The surface this nanobody covers is built from a helical stretch, a neighbouring strand and the loop between them, and it mixes hydrophobic side chains with charged ones. It belongs to a putative quinol monooxygenase from Pseudomonas. All structures and outcomes here are computed, with nothing measured in a laboratory.

Target: MFIEGVSTIHIQAAPDHHYELGVRLENIIEDFGAHPDCASYFVSRCTIDLDVWVVSSHWTTYAAMERHFTDPSLGRFMDLLASRAVRRIEFNSFFNKHSGHAVSLIGREAL

Starting binder: QVQLQESGGGSVQPGGSLTLSCAASGYTSSIFMIGWFRQAPGKENEGVAAIIIISGYTTYADSVKGRFTISRDNAKDTVYLRMNSLKPEDTAIYYCASSRYGSLEPEDYDYWGQGTQVTVSS

Folding the sequences together gives this model.
Amino acid sequence: MFIEGVSTIHIQAAPDHHYELGVRLENIIEDFGAHPDCASYFVSRCTIDLDVWVVSSHWTTYAAMERHFTDPSLGRFMDLLASRAVRRIEFNSFFNKHSGHAVSLIGREAL
Amino acid sequence: QVQLQESGGGSVQPGGSLTLSCAASGYTSSIFMIGWFRQAPGKENEGVAAIIIISGYTTYADSVKGRFTISRDNAKDTVYLRMNSLKPEDTAIYYCASSRYGSLEPEDYDYWGQGTQVTVSS
């Protein structure tokens, strides 16, 4: 399976909610992994800082990932801020770089 | 850098409405979230409402849910806070601010407007 996009959601739990956040995050992402272009979608906790969680996803197309992260359903992550369960959320998206980048350059830059 | 400019503040009676505007300029592509904060005399800054610029998702403090609406105008780099059913406890200086993070904490916001006064009194 070829992955074109990778996304991380870095989440810092509020001081009083660190142990319950995992269940809330799993409930939020429960149906996201069913997307046909989603290869994985899961919750991880930092092994050193127990207030830190990462929600990771891997996508077979970059366009599907981009569409997902502009969809209204992602507001459920922001509800964590409103409820004070989470102090900070940072979204990052990455384009998978591989040898096909050079092949794409050759095809595009017949220059 | 990012520059933010608020407008629309003023005085109203309890139950009244106001709409605040926050115009963003400069390096606006770096903005992930714009939030409205307020500071009443003798109190700390508190988050009121925030919006993720790219997706339009909104969050609200419990004290303003159902009364305030944050929105954006994609064509004008402008965020609005429509405030309905205003109460005396909503009296404060209101600031817009921008962040590269999703957060309701003032310390996570890098750029701040000058503030606009909202006064709700009989």

Residues are numbered sequentially along each chain, not by an antibody scheme. Each trial modifies the parent sequence, meaning the best design so far.

## Trial 1: Position 57

We change tyrosine 57 to methionine in CDR2. The tyrosine lies against target residues Asp71, Pro72, Leu74 and Gly75, hydrogen bonding to the backbone of Asp71 and Leu74. Predicted binding is preserved, and the parent stays. Methionine touches only Gly75, so those hydrogen bonds appear dispensable.

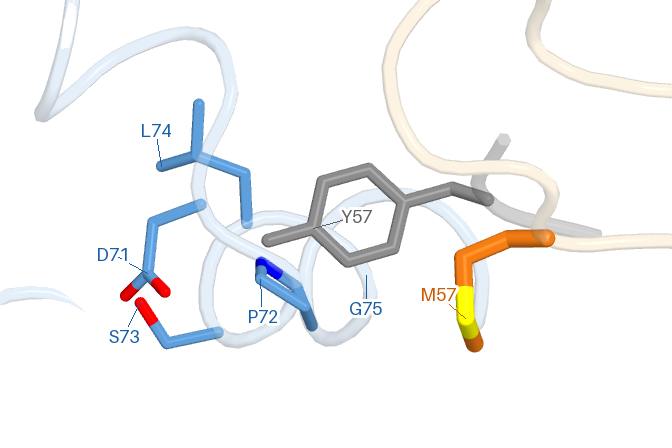
Tyrosine 57 to methionine near target Asp71, Leu74 and Gly75, with the old side chain gray, the new one orange and target residues blue. In every panel, a dashed line is a polar contact in that particular model; the text follows the consensus of the predictions, so the two can differ.

## Trial 2: Position 101

In CDR3, we change tyrosine 101 to glutamate, replacing a ring that rests on target Arg88 and Glu90. Engagement will likely be impaired, so the parent stays. No reliable bound arrangement emerges. Glutamate plausibly gives up broad packing while bringing negative charge close to Glu90.

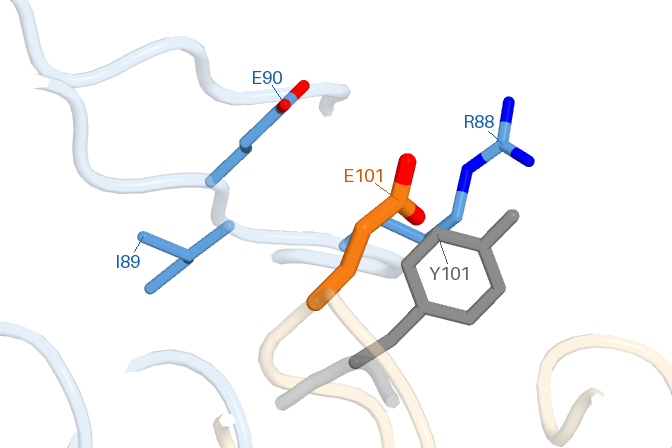
Tyrosine 101 to glutamate beside target Arg88, Ile89 and Glu90.

## Trial 3: Positions 103 and 104

We change serine 103 to arginine and leucine 104 to arginine. The serine hydrogen bonds to the backbone of target Arg87, and the leucine touches target Leu81. Carrying both, the binder is predicted to bind far worse, and the pair is dropped. Its placement becomes uncertain. Two added positive charges may suit this arginine-rich region poorly, though we cannot separate their effects.

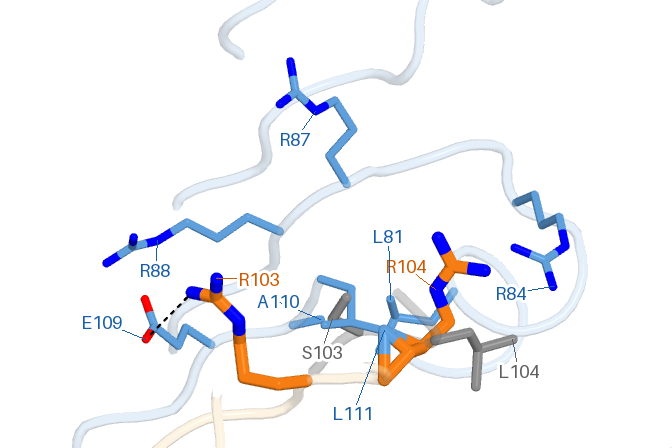
Serine 103 and leucine 104, each to arginine, near target Leu81, Arg84, Arg87 and Arg88.

## Trial 4: Position 102

Next is glycine 102 to methionine. The glycine forms a backbone-to-backbone hydrogen bond with target Ile89. This variant performs better in prediction and becomes the parent sequence. The bond survives, the binder shifts, and methionine contacts target Phe77, Met78, Leu81 and Ile89. A flexible nonpolar side chain probably fills hydrophobic space that glycine leaves empty.

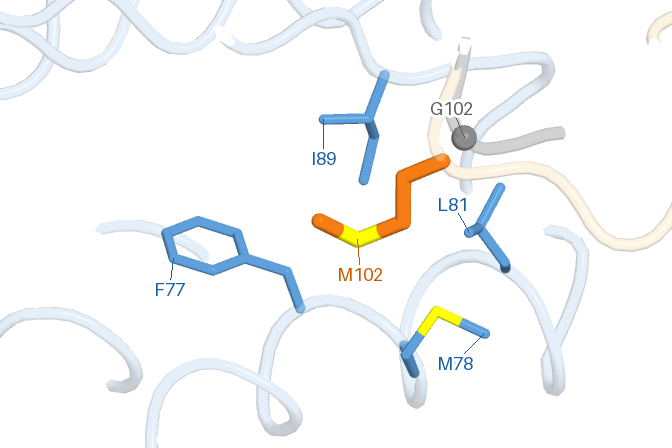
Glycine 102 to methionine among target Phe77, Met78, Leu81 and Ile89.

## Trial 5: Positions 54 and 103

We combine isoleucine 54 to valine, in CDR2, with serine 103 to glycine. The isoleucine contacts target Phe91, Ile106 and Gly107, while the serine now just grazes target Leu81 and Arg87. Modelled binding is greatly diminished, and neither is kept. Valine only brushes target Thr70, glycine brushes Leu81, and binder Asp108 loses its salt bridges to target Arg87 and Arg88. Either reduced packing or a looser CDR3 could be responsible.

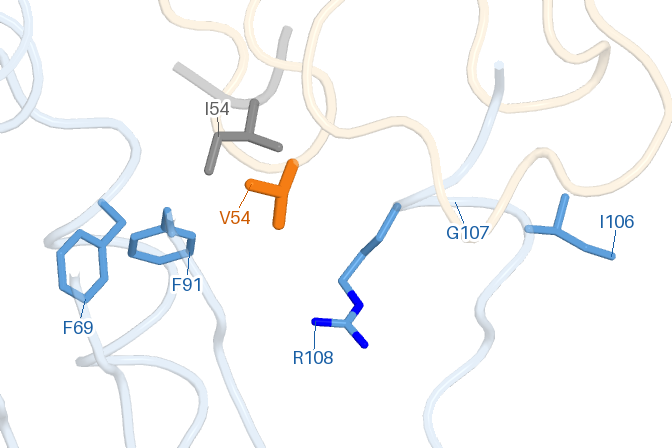
Isoleucine 54 to valine near target Phe91, Ile106 and Gly107.

## Trial 6: Positions 29 and 102

Here we change serine 29 to methionine, in CDR1, and methionine 102 to serine. Ser29 skims target Leu105 and Arg108, while Met102 sits in the hydrophobic patch around target Met78. With both, engagement is expected to be severely impaired, so the parent stands. No dependable complex is modelled. Trial 4 makes lost packing at 102 a reasonable suspect, but position 29 may contribute.

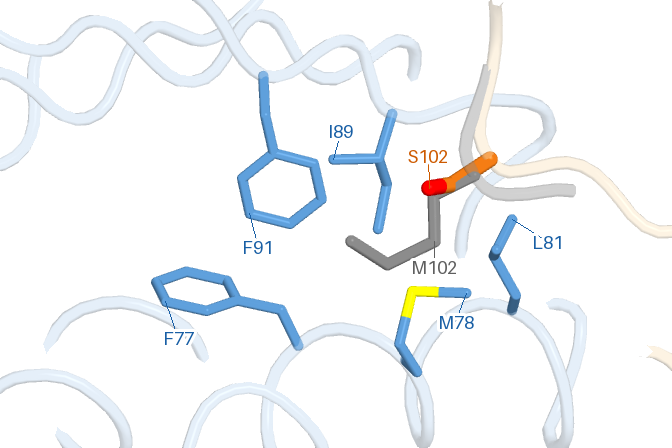
Methionine 102 to serine among target Phe77, Met78, Leu81, Ile89 and Phe91.

## Trial 7: Position 103

We now make serine 103 to arginine alone, at a residue in light contact with target Leu81 and Arg87. The binder is predicted to bind far worse, and the substitution is discarded. The arginine presses against target Arg88, and binder Asp108 loses both salt bridges. Bulk and like-charge repulsion probably disturb the loop together.

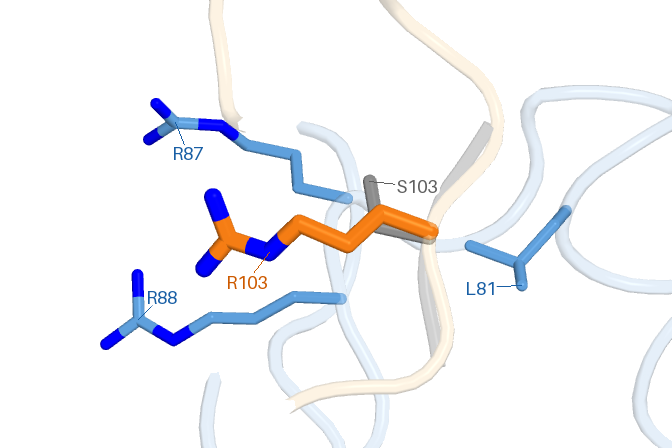
Serine 103 to arginine near target Leu81, Arg87 and Arg88.

## Trial 8: Position 54

We change isoleucine 54 to arginine, replacing the side chain that meets target Phe91, Ile106 and Gly107. This variant outperforms the parent in prediction and replaces it. Arginine forms a salt bridge with target Glu66 and lies against Thr70. Its length and charge seem to reach a partner unavailable to isoleucine or valine.

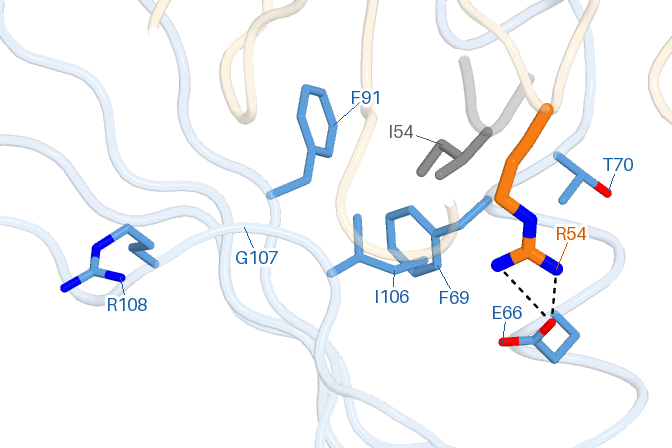
Isoleucine 54 to arginine near target Glu66, Thr70 and Phe91.

## Trial 9: Positions 52 and 55

In CDR2, we change isoleucine 52 to tyrosine and serine 55 to asparagine. They touch target Met78 and Thr70, respectively. Computed binding is diminished, and the parent is retained. The new tyrosine meets target Phe91, while asparagine keeps Thr70 and hydrogen bonds to the Asp71 backbone. Binder Tyr57 gains a hydrogen bond to target Asp79, but binder Leu104 leaves Met78. The added bonds may not repay the lost packing on Met78.

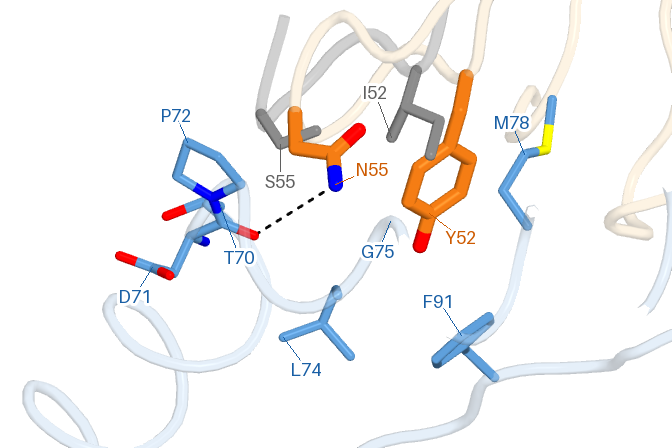
Isoleucine 52 to tyrosine and serine 55 to asparagine near target Thr70, Asp71, Met78 and Phe91.

## Trial 10: Position 27

We change tyrosine 27 to phenylalanine, at a CDR1 position with no persistent target contact. Engagement will likely be preserved, and the parent stays. Phenylalanine makes no lasting contact either, so the hydroxyl appears irrelevant to the interface.

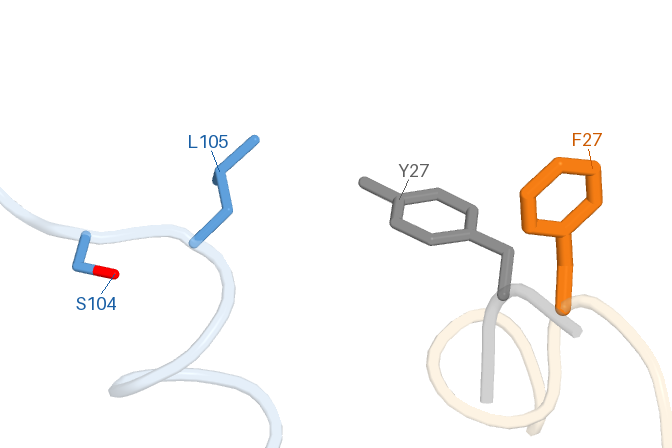
Tyrosine 27 to phenylalanine, shown with target Ser104 and Leu105.

## Trial 11: Positions 32 and 104

We pair phenylalanine 32 to leucine, in CDR1, with leucine 104 to valine. Phe32 rests on target Phe91, and Leu104 on target Met78 and Leu81. Carrying these, the binder is predicted to bind far worse, and both are dropped. Leucine at 32 still touches Phe91, but valine loses steady contact. Valine may be too short, although losing the aromatic ring could also matter.

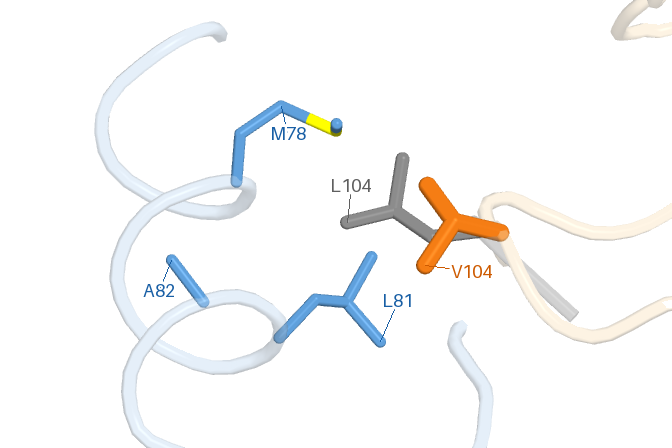
Leucine 104 to valine near target Met78, Leu81 and Ala82.

## Trial 12: Position 57

We change tyrosine 57 to phenylalanine. In the current parent, the ring lies over target Gly75 and Met78. The variant performs on par in prediction and is not adopted. Both contacts remain, suggesting, with trial 1, that a sizeable nonpolar side chain suffices here.

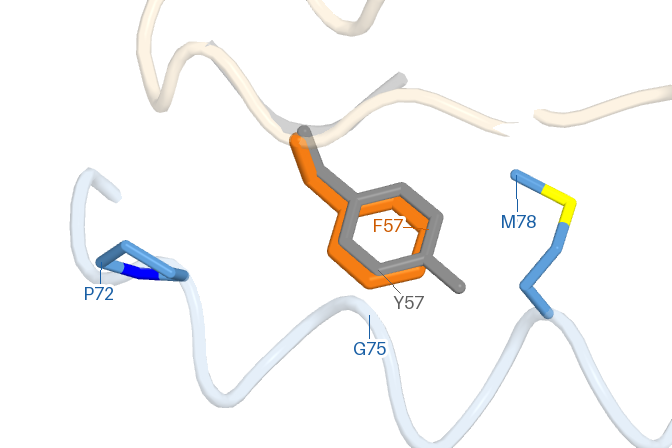
Tyrosine 57 to phenylalanine near target Pro72, Gly75 and Met78.

## Trial 13: Position 103

We change serine 103 to aspartate, where the serine now lies against target Arg88. Predicted binding is diminished, so serine stays. Aspartate only grazes target Leu81, Arg87 and Arg88, although binder Arg100 gains a hydrogen bond to the target's Phe91 backbone. Since both charges fare poorly, this position probably needs serine's small, neutral side chain.

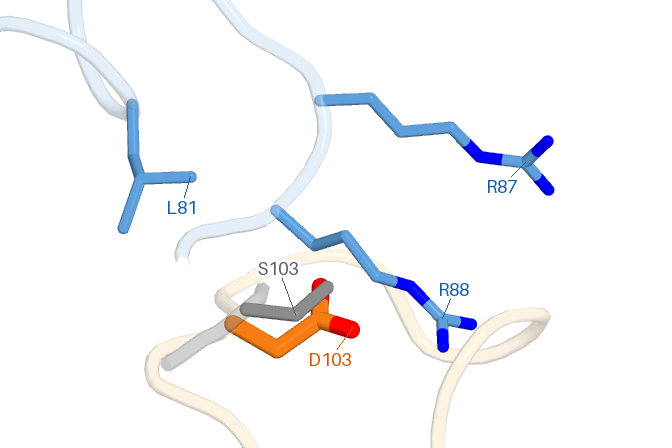
Serine 103 to aspartate near target Leu81, Arg87 and Arg88.

## Trial 14: Position 107

In CDR3, we change glutamate 107 to glycine. The glutamate forms a salt bridge with target Arg87. Engagement is expected to be preserved, and the parent is unchanged. Glycine makes no stable contact, so the bridge seems to add little, perhaps because water competes for both charges.

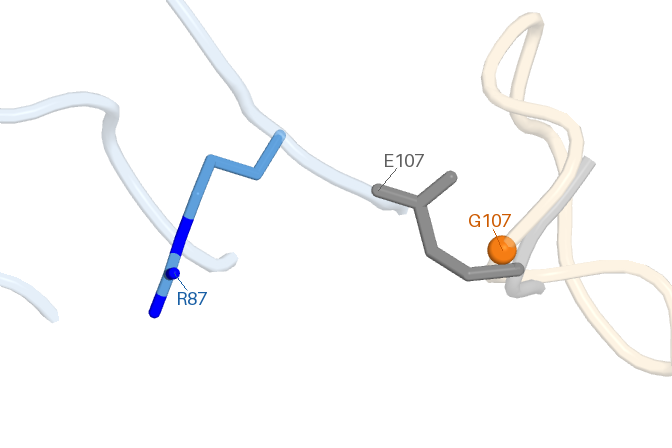
Glutamate 107 to glycine beside target Arg87.

## Trial 15: Position 102

We change methionine 102 to tyrosine. The methionine contacts target Phe77, Met78, Leu81, Ile89 and Phe91. The binder is predicted to bind far worse, so methionine stays. Tyrosine keeps the backbone bond to Ile89 but loses Phe77 and Leu81. Binder Phe32, Met33 and Ser55 also separate from target Phe91, Met78 and Thr70, respectively. The rigid ring probably fits poorly and displaces the neighbouring loops.

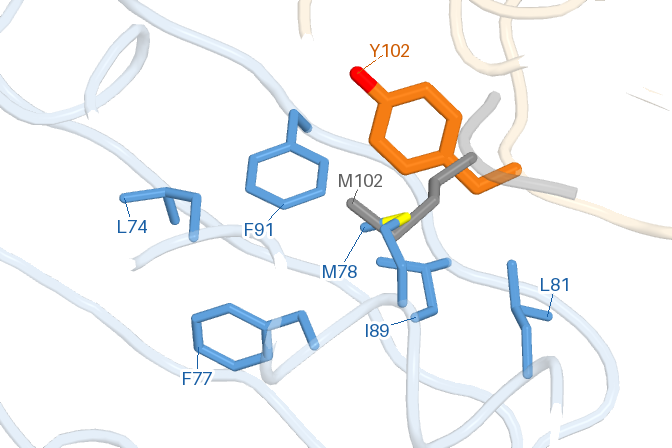
Tyrosine replacing methionine 102 among target Phe77, Met78, Leu81, Ile89 and Phe91.

## Trial 16: Positions 55 and 108

We combine serine 55 to alanine with aspartate 108 to serine. Ser55 touches target Thr70, while Asp108, in CDR3, forms salt bridges with target Arg87 and Arg88. The variant performs better in prediction and becomes the parent. Alanine keeps Thr70, and serine touches Arg88 without either bridge. Binder Phe32 gains target Leu74, and binder Ser103 hydrogen bonds to the Arg87 backbone again. The loops may settle more closely, but neither substitution can be credited alone. Lost Asp108 bridges therefore need not explain trials 5 and 7.

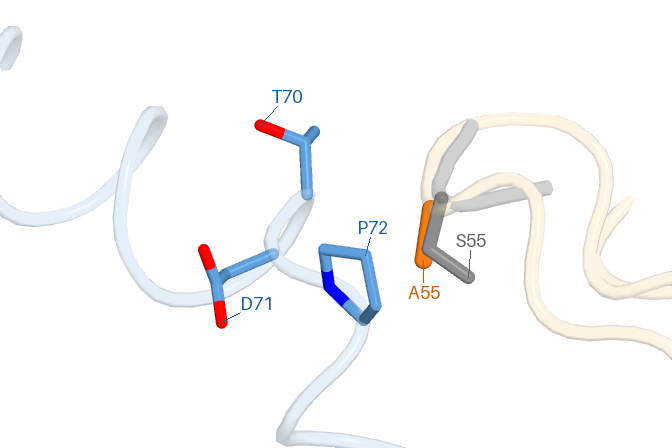
Serine 55 to alanine near target Thr70, Asp71 and Pro72.

## What the target wants

The best design carries arginine 54, alanine 55, methionine 102 and serine 108. It is predicted to bind far better than the starting binder, with a confidently modelled interface.

Final binder: QVQLQESGGGSVQPGGSLTLSCAASGYTSSIFMIGWFRQAPGKENEGVAAIIIRAGYTTYADSVKGRFTISRDNAKDTVYLRMNSLKPEDTAIYYCASSRYMSLEPESYDYWGQGTQVTVSS

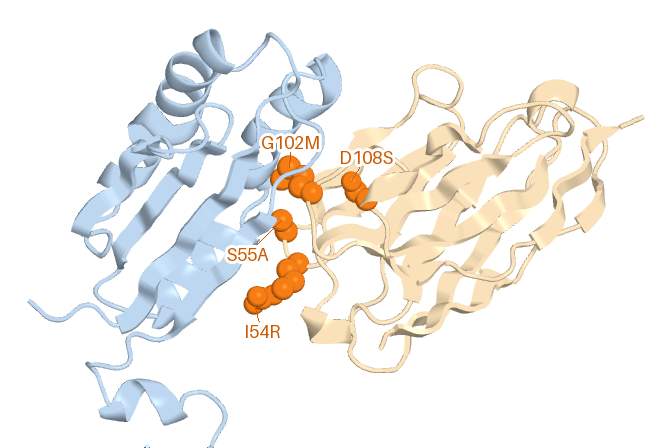
The final complex, with the target pale blue, the binder pale orange and the side chains that differ from the start as orange spheres.

The predictions favor nonpolar packing around target Met78, Leu81 and Phe91. At its centre, binder position 102 suits a flexible methionine that also pairs its backbone with target Ile89. Binder Phe32, Met33, Ile52 and Leu104 complete the cover, though none is tested alone. Position 57 accepts tyrosine, phenylalanine or methionine.

Around this core, the predictions favor binder arginine at 54 reaching target Glu66, tyrosine at 101 across target Arg88 and Glu90, and serine at 103. Small residues at 55 and 108 work as a pair, and the salt bridges from 107 and 108 appear expendable. The predictions argue against tyrosine at 102, glutamate at 101 and either charge at 103, and, less directly, against shortening the hydrophobic side chains of the core.